The binder covered a patch of thiol peroxidase made of two acidic loops, adjoining strand residues and the end of the C-terminal helix. Carboxylates and exposed backbone lay there beside leucine, valine and alanine side chains.

Target sequence: MTNVTFKGSPVTLRGAEVNEGDLAPDFSVLANDLSEVKMSDFEGKVRLISVVPSIDTGTCDKQTRRFNEEAAELDNVQILTISNDLPFAQKRWCAAAGIDNIQVVSDHRDLSFGESYGVVIDELRLLARSVFVIDSEGVVAYKQIVPEVSEHPDYEAALKHAKSLI

Starting antibody Fv: VH: EVQLVESGGGLVQPGGSLRLSCAASGFTFSSYAMNWVRQAPGKGLEWVSWIYRKGKIIYYADSVKGRFTISRDNAKNSLSLQMNSLRDEDTAVYYCARGERMGQYLVMDVWGQGTTVTVSS VL: DIQMTQSPSSVSASVGDRVTITCRASQGIFNRLAWYQQKPGKAPKFLIYAASTLQSGVPSRFSGSGSGTDFTLTISSLQPEDFATYYCLQQESRPLTFGGGTKVEIK

The two are predicted to dock like this:
């Protein structure tokens, strides 16, 4: 059980627990154009999944921009940012921020990702800040759920794991 | 043909140490997670340890934590189990087993013949 | 840790008999259960994963069923080569845990 706070207040995580060494659960999320994006779309690639509560906050913005910049150096790594924002809000943000190296997808409709990875903040129906790295064989190689949702993840650790898996 | 061959078993006194090896051939060793499983005389199977294909993620059974160390050398296609502070209850046949992905499930599909460890005073 | 209780511990049966072996998990494991066969002096042989899916090459007389906490391995018509010890294994959480085994003996 993972203890998580949001602005210092305890929150409850809902969903299945995923641990390093497990096969990564499948999920179905929405792209900006409402088309379906699944884990199977990235078969054979190392996947870095950046999970944010919402792209409209400063920390989420910085987390996403950091991974977008690093993605340009990593040809065999697929980077996804997942939040419960509507696809339309994500599209607007991506255009304004110049995001072109990562894919930003929405889990708002079904919570397919959040329930499968155990990162739904039950009280808010937002996703807890986290990072998952999945190797080319579909195994979870790195997991961080950030204990305080407003804080940054360990970018160095996540990128180091992703790079070591290429 | 896919093969796993264990070695390094033998007789050892309580408190002693042994290092087991498992040689892999006939498949791309570095693409697979590996397991150690043991079986005490006349008893059932007990999972001992698991190691990720790149070696950085490791799990142990509670009964061996702190005493056993699993490791792998992907360049040499070998798996190892360093066993320290051995006890009478560690007496068993030790098998290495390949972790194979079957859809969304991990299974132990290929096993070695086993190597026998006897801990006796 | 998830404990696996396997029953019976042994069964005496004749060729052609239907044999049923059960496994019970101490907590829900969905369908993350495998079955293994072991003959004396040999390494275990993988039979079934996902509670009910037979590995390629396993005879159709073997079947598995169950989900959650209660699981069954059935041999519909026992053959001479089926006399062995059978183990279930849960793979929901680590440490992975086997059932105690069921020895199927010739009557």
């Amino acid at each position: 059980m993972t203890n998580v706070t949001f602005k210092g207040s305890p929150v409850t995580l809902r969903g299945a627990e995923v641990n390093e060494g497990d096969l990564a659960p499948d999920f179905s999320v929405l792209a900006n154009d409402l088309s379906e994006v699944k884990m199977s779309d990235f078969e054979g690639k190392v996947r870095l999944i950046s999970v944010v509560p919402s792209i409209d906050t400063g920390t989420c913005d910085k987390q996403t921009r950091r991974f977008n910049e690093e993605a340009a150096e990593l040809d065999n790594v697929q980077i996804l940012t997942i939040s419960n924002d509507l696809p339309f809000a994500q599209k607007r943000w991506c255009a304004a921020a110049g995001i072109d190296n990562i894919q930003v997808v929405s889990d708002h409709r079904d919570l397919s990702f959040g329930e499968s990875y155990g990162v739904v903040i039950d009280e808010l129906r937002l996703l807890a800040r986290s990072v998952f790295v999945i190797d080319s064989e579909g195994v979870v190689a790195y997991k961080q759920i950030v204990p305080e949702v407003s804080e940054h993840p360990d970018y160095e650790a996540a990128l180091k794991h992703a790079k070591s898996l290429i | 043909e896919v093969q796993l061959v264990e070695s390094g078993g033998g007789l050892v006194q309580p408190g002693g140490s042994l290092r087991l090896s498992c040689a892999a051939s006939g498949f791309t060793f570095s693409s697979y997670a590996m397991n150690w499983v043991r079986q005490a005389p006349g008893k059932g199977l007990e999972w001992v340890s698991w190691i990720y294909r790149k070696g950085k993620i490791i799990y142990y059974a509670d009964s061996v934590k702190g005493r056993f160390t699993i490791s792998r050398d992907n360049a040499k296609n070998s798996l190892s189990l360093q066993m320290n502070s051995l006890r009478d209850e560690d007496t068993a046949v030790y098998y290495c087993a390949r972790g194979e992905r079957m859809g969304q499930y991990l299974v132990m599909d290929v096993w070695g013949q086993g190597t026998t460890v006897t801990v006796s005073s | 840790d998830i404990q696996m209780t396997q029953s019976p511990s042994s069964v005496s049966a004749s060729v052609g008999d239907r044999v049923t072996i059960t496994c019970r998990a101490s907590q829900g494991i969905f369908n993350r259960l495998a079955w293994y066969q072991q003959k004396p002096g040999k390494a275990p042989k993988f039979l079934i994963y996902a509670a009910s899916t037979l590995q390629s090459g396993v005879p159709s007389r073997f079947s598995g069923s169950g989900s959650g906490t209660d699981f069954t391995l059935t041999i519909s018509s026992l053959q001479p080569e089926d006399f062995a010890t059978y183990y279930c294994l849960q793979q929901e959480s680590r440490p992975l845990t086997f059932g105690g085994g069921t020895k199927v003996e010739i009557k």

Binder residues are marked HC (heavy chain) or LC (light chain), and unmarked residues belong to the target. Numbering runs sequentially along each chain and follows no antibody scheme. All structures and binding changes were computed, and none was checked by experiment.

## Design 1

With HC K54→Y/HC Y59→Q in place, predicted binding fell relative to the starting design. Both positions sat in CDR-H2, where HC K54 had rested against L165 and HC Y59 had hydrogen-bonded to the E20 backbone. The shorter glutamine may have failed to reach that backbone, but the variant could not be placed reliably on the target, so its contacts were unknown.

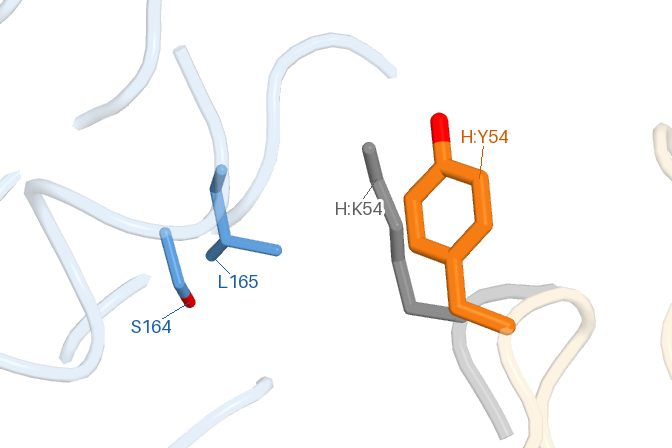
HC K54→Y beside S164 and L165, with the old side chain in gray, the new one in orange and target residues in blue. Here and below, any dashes link polar atoms that lie close in one sampled model; only those that persist from model to model count as bonds in the text.

## Design 2

Consider HC K54→D/HC Y59→W. Relative to the running best, still the starting design, computed affinity was lowered. No dependable binding geometry emerged. Aspartate lacks the long aliphatic stem that lysine could lay against L165, and tryptophan lacks the hydroxyl that probably reached E20, so either mutation could have been responsible.

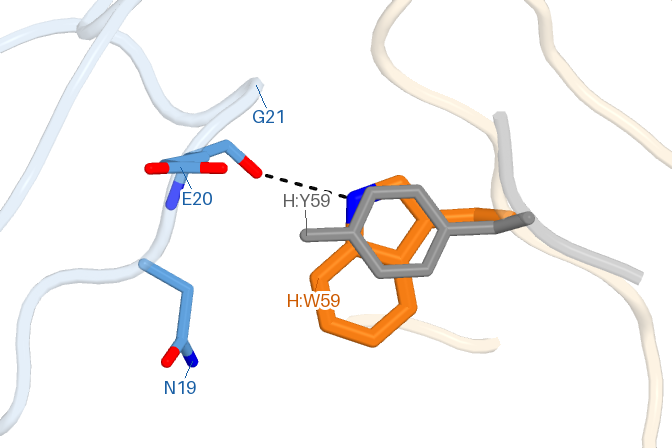
HC Y59→W with N19, E20 and G21.

## Design 3

When HC Y59→F/HC G103→S was made, modelled binding went down. Phenylalanine kept the ring but removed the hydroxyl, which suggested a cost for losing the hydrogen bond to E20. However, HC G103 in CDR-H3, which had only grazed L23, may have allowed a loop shape less accessible to serine. The complex was too uncertain to separate these explanations.

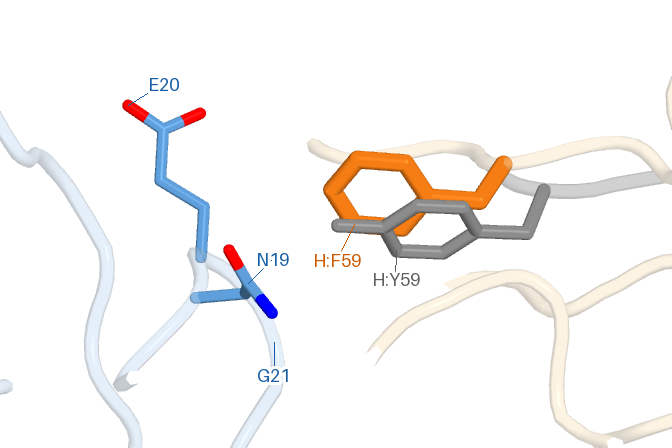
HC Y59→F near the loop of N19, E20 and G21.

## Design 4

The predicted grip of the HC Y52→F/LC R94→S variant was looser than that of the running best. HC Y52 in CDR-H2 had hydrogen-bonded to D135 while lying against it, V139 and L165. LC R94 in CDR-L3 had formed a salt bridge with D22 and a hydrogen bond to the G21 backbone. The new arrangement was unresolved, but phenylalanine cannot donate the bond to D135 and serine cannot supply the charge for D22.

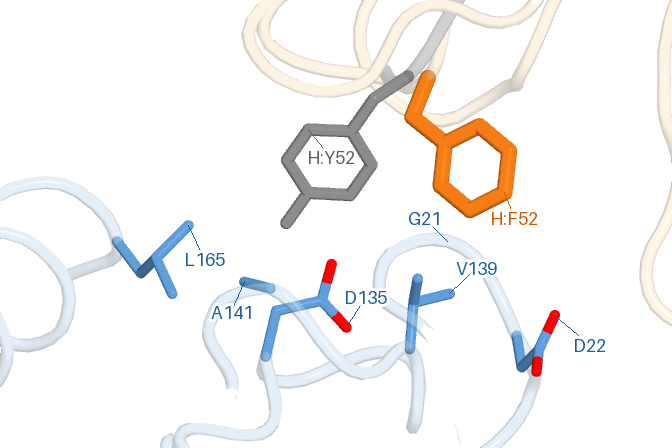
HC Y52→F laid onto the earlier pose, with D135, V139, A141 and L165.

## Design 5

Computed engagement of the target by the HC Y52→F/HC R101→K variant waned. HC R101 in CDR-H3 had leaned on L23 and hydrogen-bonded to the E137 backbone. Lysine could in principle do both, making the missing HC Y52 hydroxyl the likelier cause, although there was no trustworthy structure to support this.

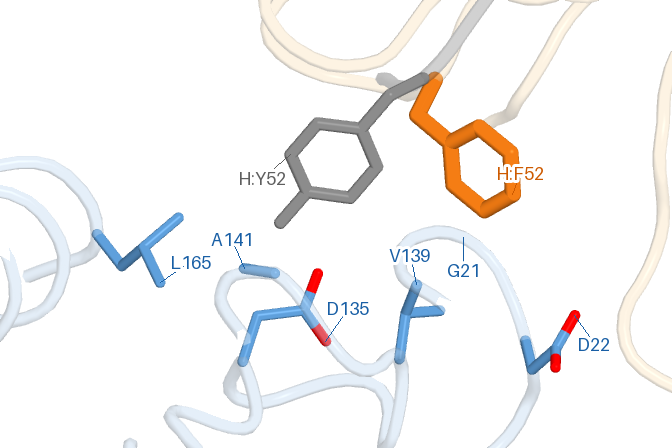
HC Y52→F superimposed on the earlier pose near G21, D22, D135 and V139.

## Design 6

With HC K56→S/HC Y105→Q in place, predicted binding rose sharply, and this design became the running best. Neither lysine nor serine at HC 56 in CDR-H2 held a steady contact, and both tyrosine and glutamine at HC 105 in CDR-H3 merely brushed L23. The contacts did not explain the gain, and neither mutation could be credited alone. Both were carried forward.

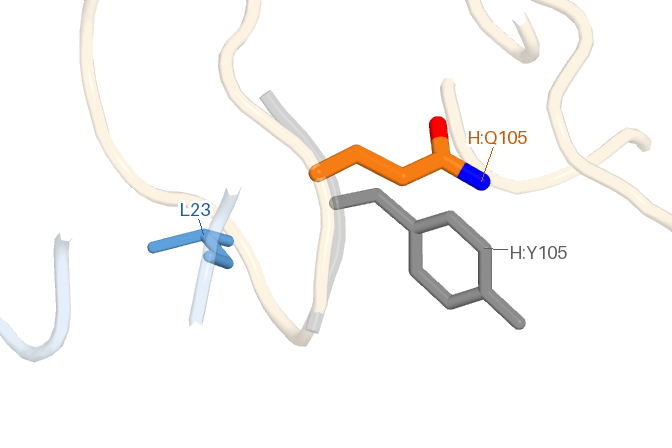
HC Y105→Q next to L23.

## Design 7

Consider HC I57→L/HC Y59→K. Against the new running best, modelled affinity was greatly lowered. HC I57 in CDR-H2 had fitted against E20, G21 and A141. Leucine branches differently and may have suited that surface less well, while a flexible lysine may have been a poor substitute for tyrosine at the E20 backbone. The variant's own contacts could not be established.

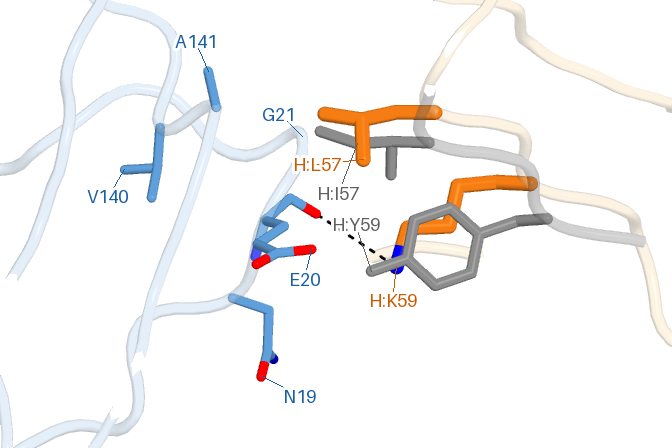
HC I57→L/HC Y59→K with E20, G21, V140 and A141.

## Design 8

When HC Y59→E/LC R94→F was made, computed binding went down steeply, and no reliable complex was obtained. Glutamate put a negative charge at a position that had faced acidic E20. Phenylalanine could reproduce neither arginine's salt bridge to D22 nor its hydrogen bond to G21. Both mutations thus appeared to work against the same target loop.

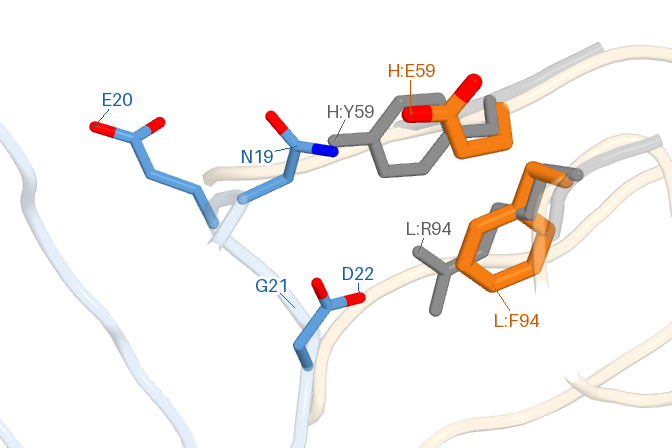
HC Y59→E/LC R94→F laid onto the earlier pose, with N19, E20, G21 and D22.

## Design 9

The HC Y52→F/HC R101→L variant was predicted to hold the target far more loosely. In the running best, HC R101 formed a salt bridge with E43 in addition to its contacts with L23 and the E137 backbone. Leucine could offer only the nonpolar part of that role, and phenylalanine again removed the donor to D135. These polar losses were a plausible cause, though the binder's placement was uncertain.

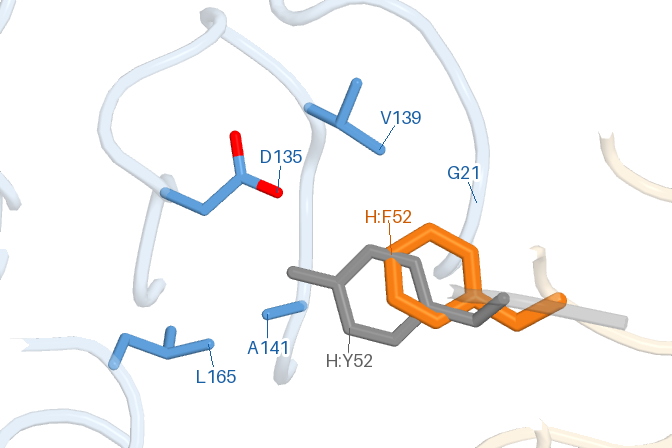
HC Y52→F among G21, D135, V139, A141 and L165.

## Design 10

Modelled engagement by the HC G103→Y/HC L106→I variant weakened. In CDR-H3, isoleucine at HC 106 still lay against L23, as leucine had. Tyrosine at HC 103 found no lasting partner, whereas glycine had skimmed L23. The added ring may have strained the loop, or isoleucine may have fitted less closely, but the contacts did not settle the matter.

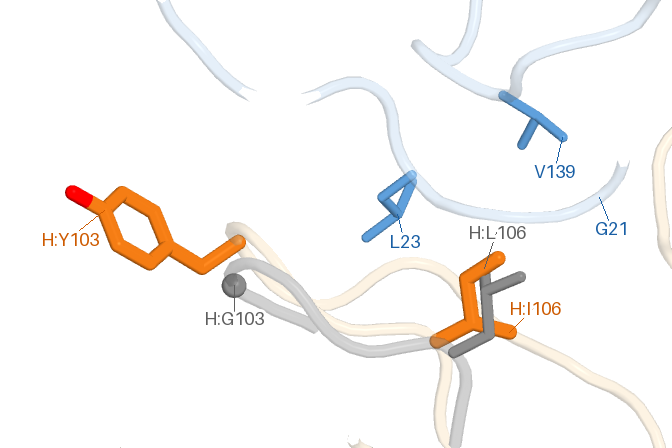
HC G103→Y/HC L106→I with G21, L23 and V139.

## Design 11

With HC W50→L/HC I57→N in place, predicted binding fell a long way. HC W50 in CDR-H2 had covered G21, where the absence of a side chain lets a flat ring approach the backbone. A smaller leucine there, together with a polar asparagine in place of HC I57, probably eroded the packing over E20, G21 and A141. No well-defined interface remained to inspect.

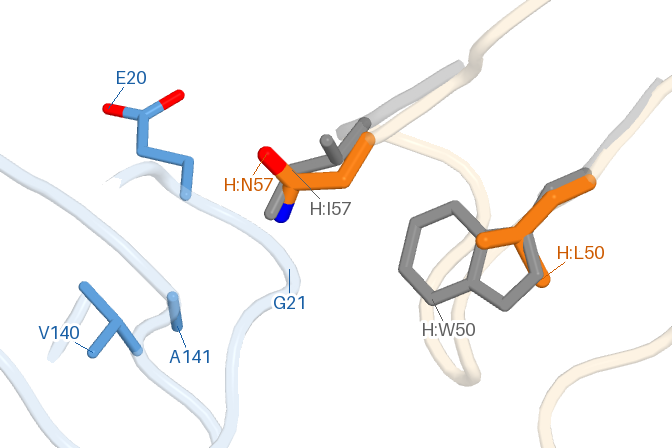
HC W50→L/HC I57→N laid onto the earlier pose, with E20, G21, V140 and A141.

## Design 12

Consider HC R53→K/HC R101→K. Computed affinity was raised, and both lysines passed into the running best. HC K53 in CDR-H2 kept the salt bridge to D135 and also packed against that residue. HC K101 retained arginine's interactions with L23, E43 and the E137 backbone and added packing against E137, while HC Y52 lost its contact with L165. Lysine's smaller charged end may have fitted more snugly at one or both sites.

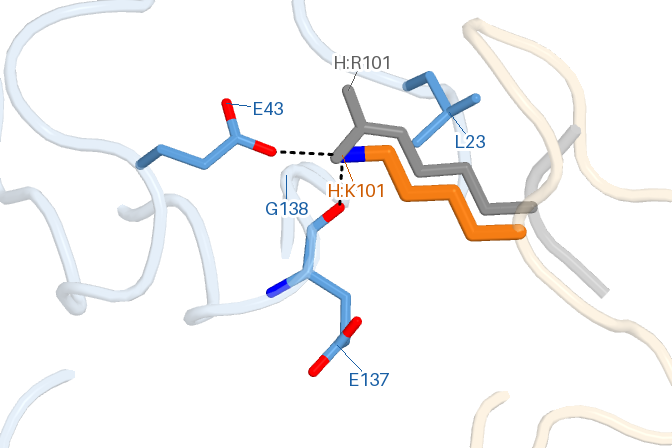
HC R101→K with L23, E43, E137 and G138.

## Design 13

When HC Y52→R/HC Q104→L was made, modelled binding dropped heavily, leaving the bound orientation in doubt. HC Y52 had bonded to D135 while resting on V139 and A141, whereas HC Q104 in CDR-H3 had made only glancing contact with L23 and A24. Arginine might have complemented the charge of D135, but it probably could not replace the ring on the nonpolar strand residues.

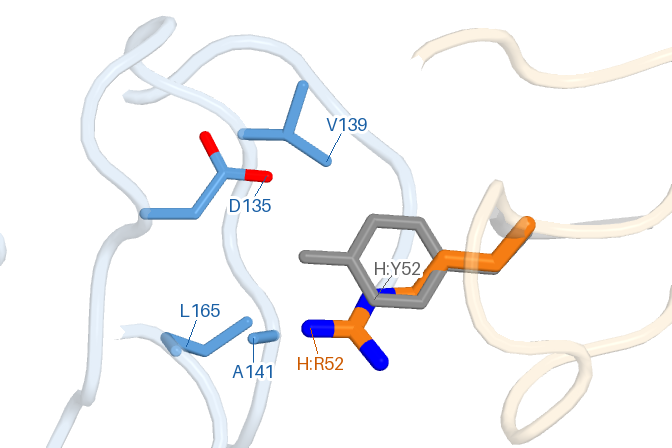
HC Y52→R superimposed on the earlier pose, with D135, V139, A141 and L165.

## Design 14

The predicted grip of the HC Y52→F/HC I57→V variant was much looser than before. Each mutation was small: one removed the hydroxyl that bonded to D135, and the other trimmed a carbon from the side chain lying against E20, G21 and A141. No credible complex resulted. The outcome agreed with the other designs carrying HC Y52→F, although valine may have contributed.

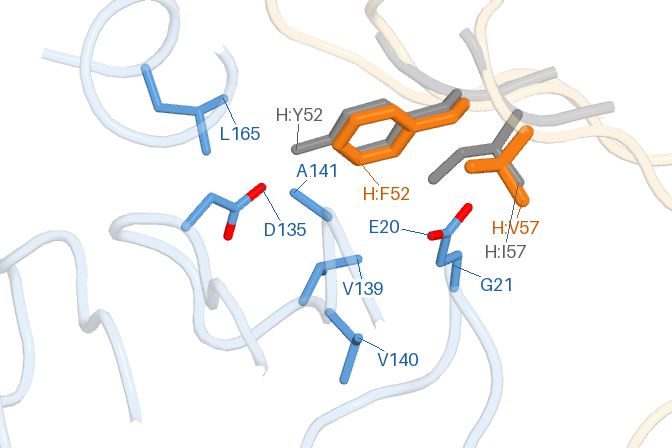
HC Y52→F/HC I57→V with E20, G21, D135, V139 and A141.

## Design 15

Computed engagement by the HC K54→T/LC F30→S variant intensified, making it the running best. HC K54 had hydrogen-bonded to the S164 backbone and rested on L165, while threonine only brushed them. HC Y52 regained its contact with L165, and HC I57 lost its contact with G21. LC 30 in CDR-L1 had no steady partner before or after. The shorter threonine may have made room for HC Y52 at L165, but an indirect effect of the LC mutation could not be excluded.

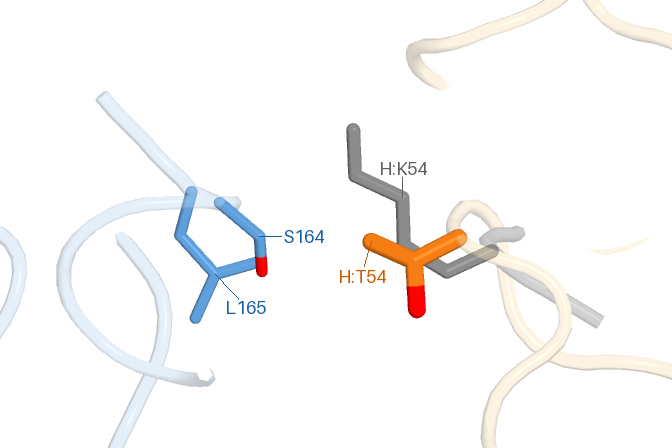
HC K54→T beside S164 and L165.

## Design 16

With HC Y52→N/HC S56→N in place, predicted binding fell sharply. Asparagine at HC 52 could still form hydrogen bonds, but was probably too small to reach D135 while covering V139, A141 and L165. HC S56 had lain lightly against A141 and H161, where a larger residue might have been crowded. Neither idea could be checked, because the variant had no dependable bound structure.

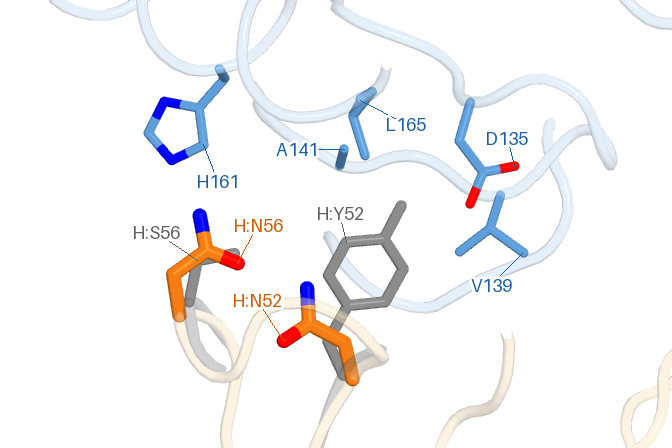
HC Y52→N/HC S56→N laid onto the earlier pose, with D135, V139, A141, H161 and L165.

## What the predictions favored

Design 15 was the best overall, with predicted binding far stronger than that of the starting design. It carried HC R53→K/HC K54→T/HC K56→S/HC R101→K/HC Y105→Q/LC F30→S.

Final sequence: VH: EVQLVESGGGLVQPGGSLRLSCAASGFTFSSYAMNWVRQAPGKGLEWVSWIYKTGSIIYYADSVKGRFTISRDNAKNSLSLQMNSLRDEDTAVYYCARGEKMGQQLVMDVWGQGTTVTVSS VL: DIQMTQSPSSVSASVGDRVTITCRASQGISNRLAWYQQKPGKAPKFLIYAASTLQSGVPSRFSGSGSGTDFTLTISSLQPEDFATYYCLQQESRPLTFGGGTKVEIK

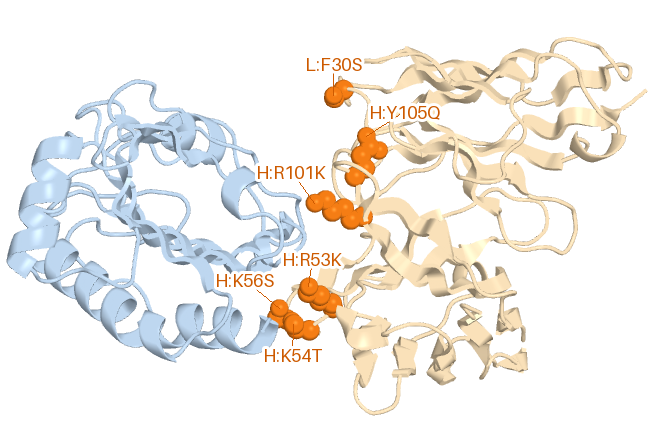
The final complex, with the target in pale blue, the binder in pale orange and side chains that differ from the start as orange spheres.

The predictions favored a tyrosine at HC 52, with its hydroxyl on D135 and its ring against V139, A141 and L165, and another at HC 59 reaching the E20 backbone. Every design that replaced either one fared worse, even with phenylalanine. Nonpolar packing came from a broad aromatic at HC 50 over G21, isoleucine at HC 57 against E20 and A141, and leucine at HC 106 on L23.

Positive side chains met the acidic surface: HC K53 paired with D135, HC K101 lay against L23 and E137, and LC R94 held D22 and the G21 backbone. Lysines at HC 53 and HC 101 were jointly preferred to arginines. At the margins, the improved designs carried smaller, uncharged polar residues at HC 54, HC 56, HC 105 and LC 30. HC E100 sat close to the like charge of E137, a possible liability that was never varied.

Because mutations always came in pairs, each single-position preference remained an inference. On that footing, the predictions argued against removing the hydroxyls at HC 52 and HC 59, reshaping the packing at HC 50 and HC 57, neutralizing HC 101 or LC 94, enlarging HC G103, or bringing new acidic side chains to this already acidic surface.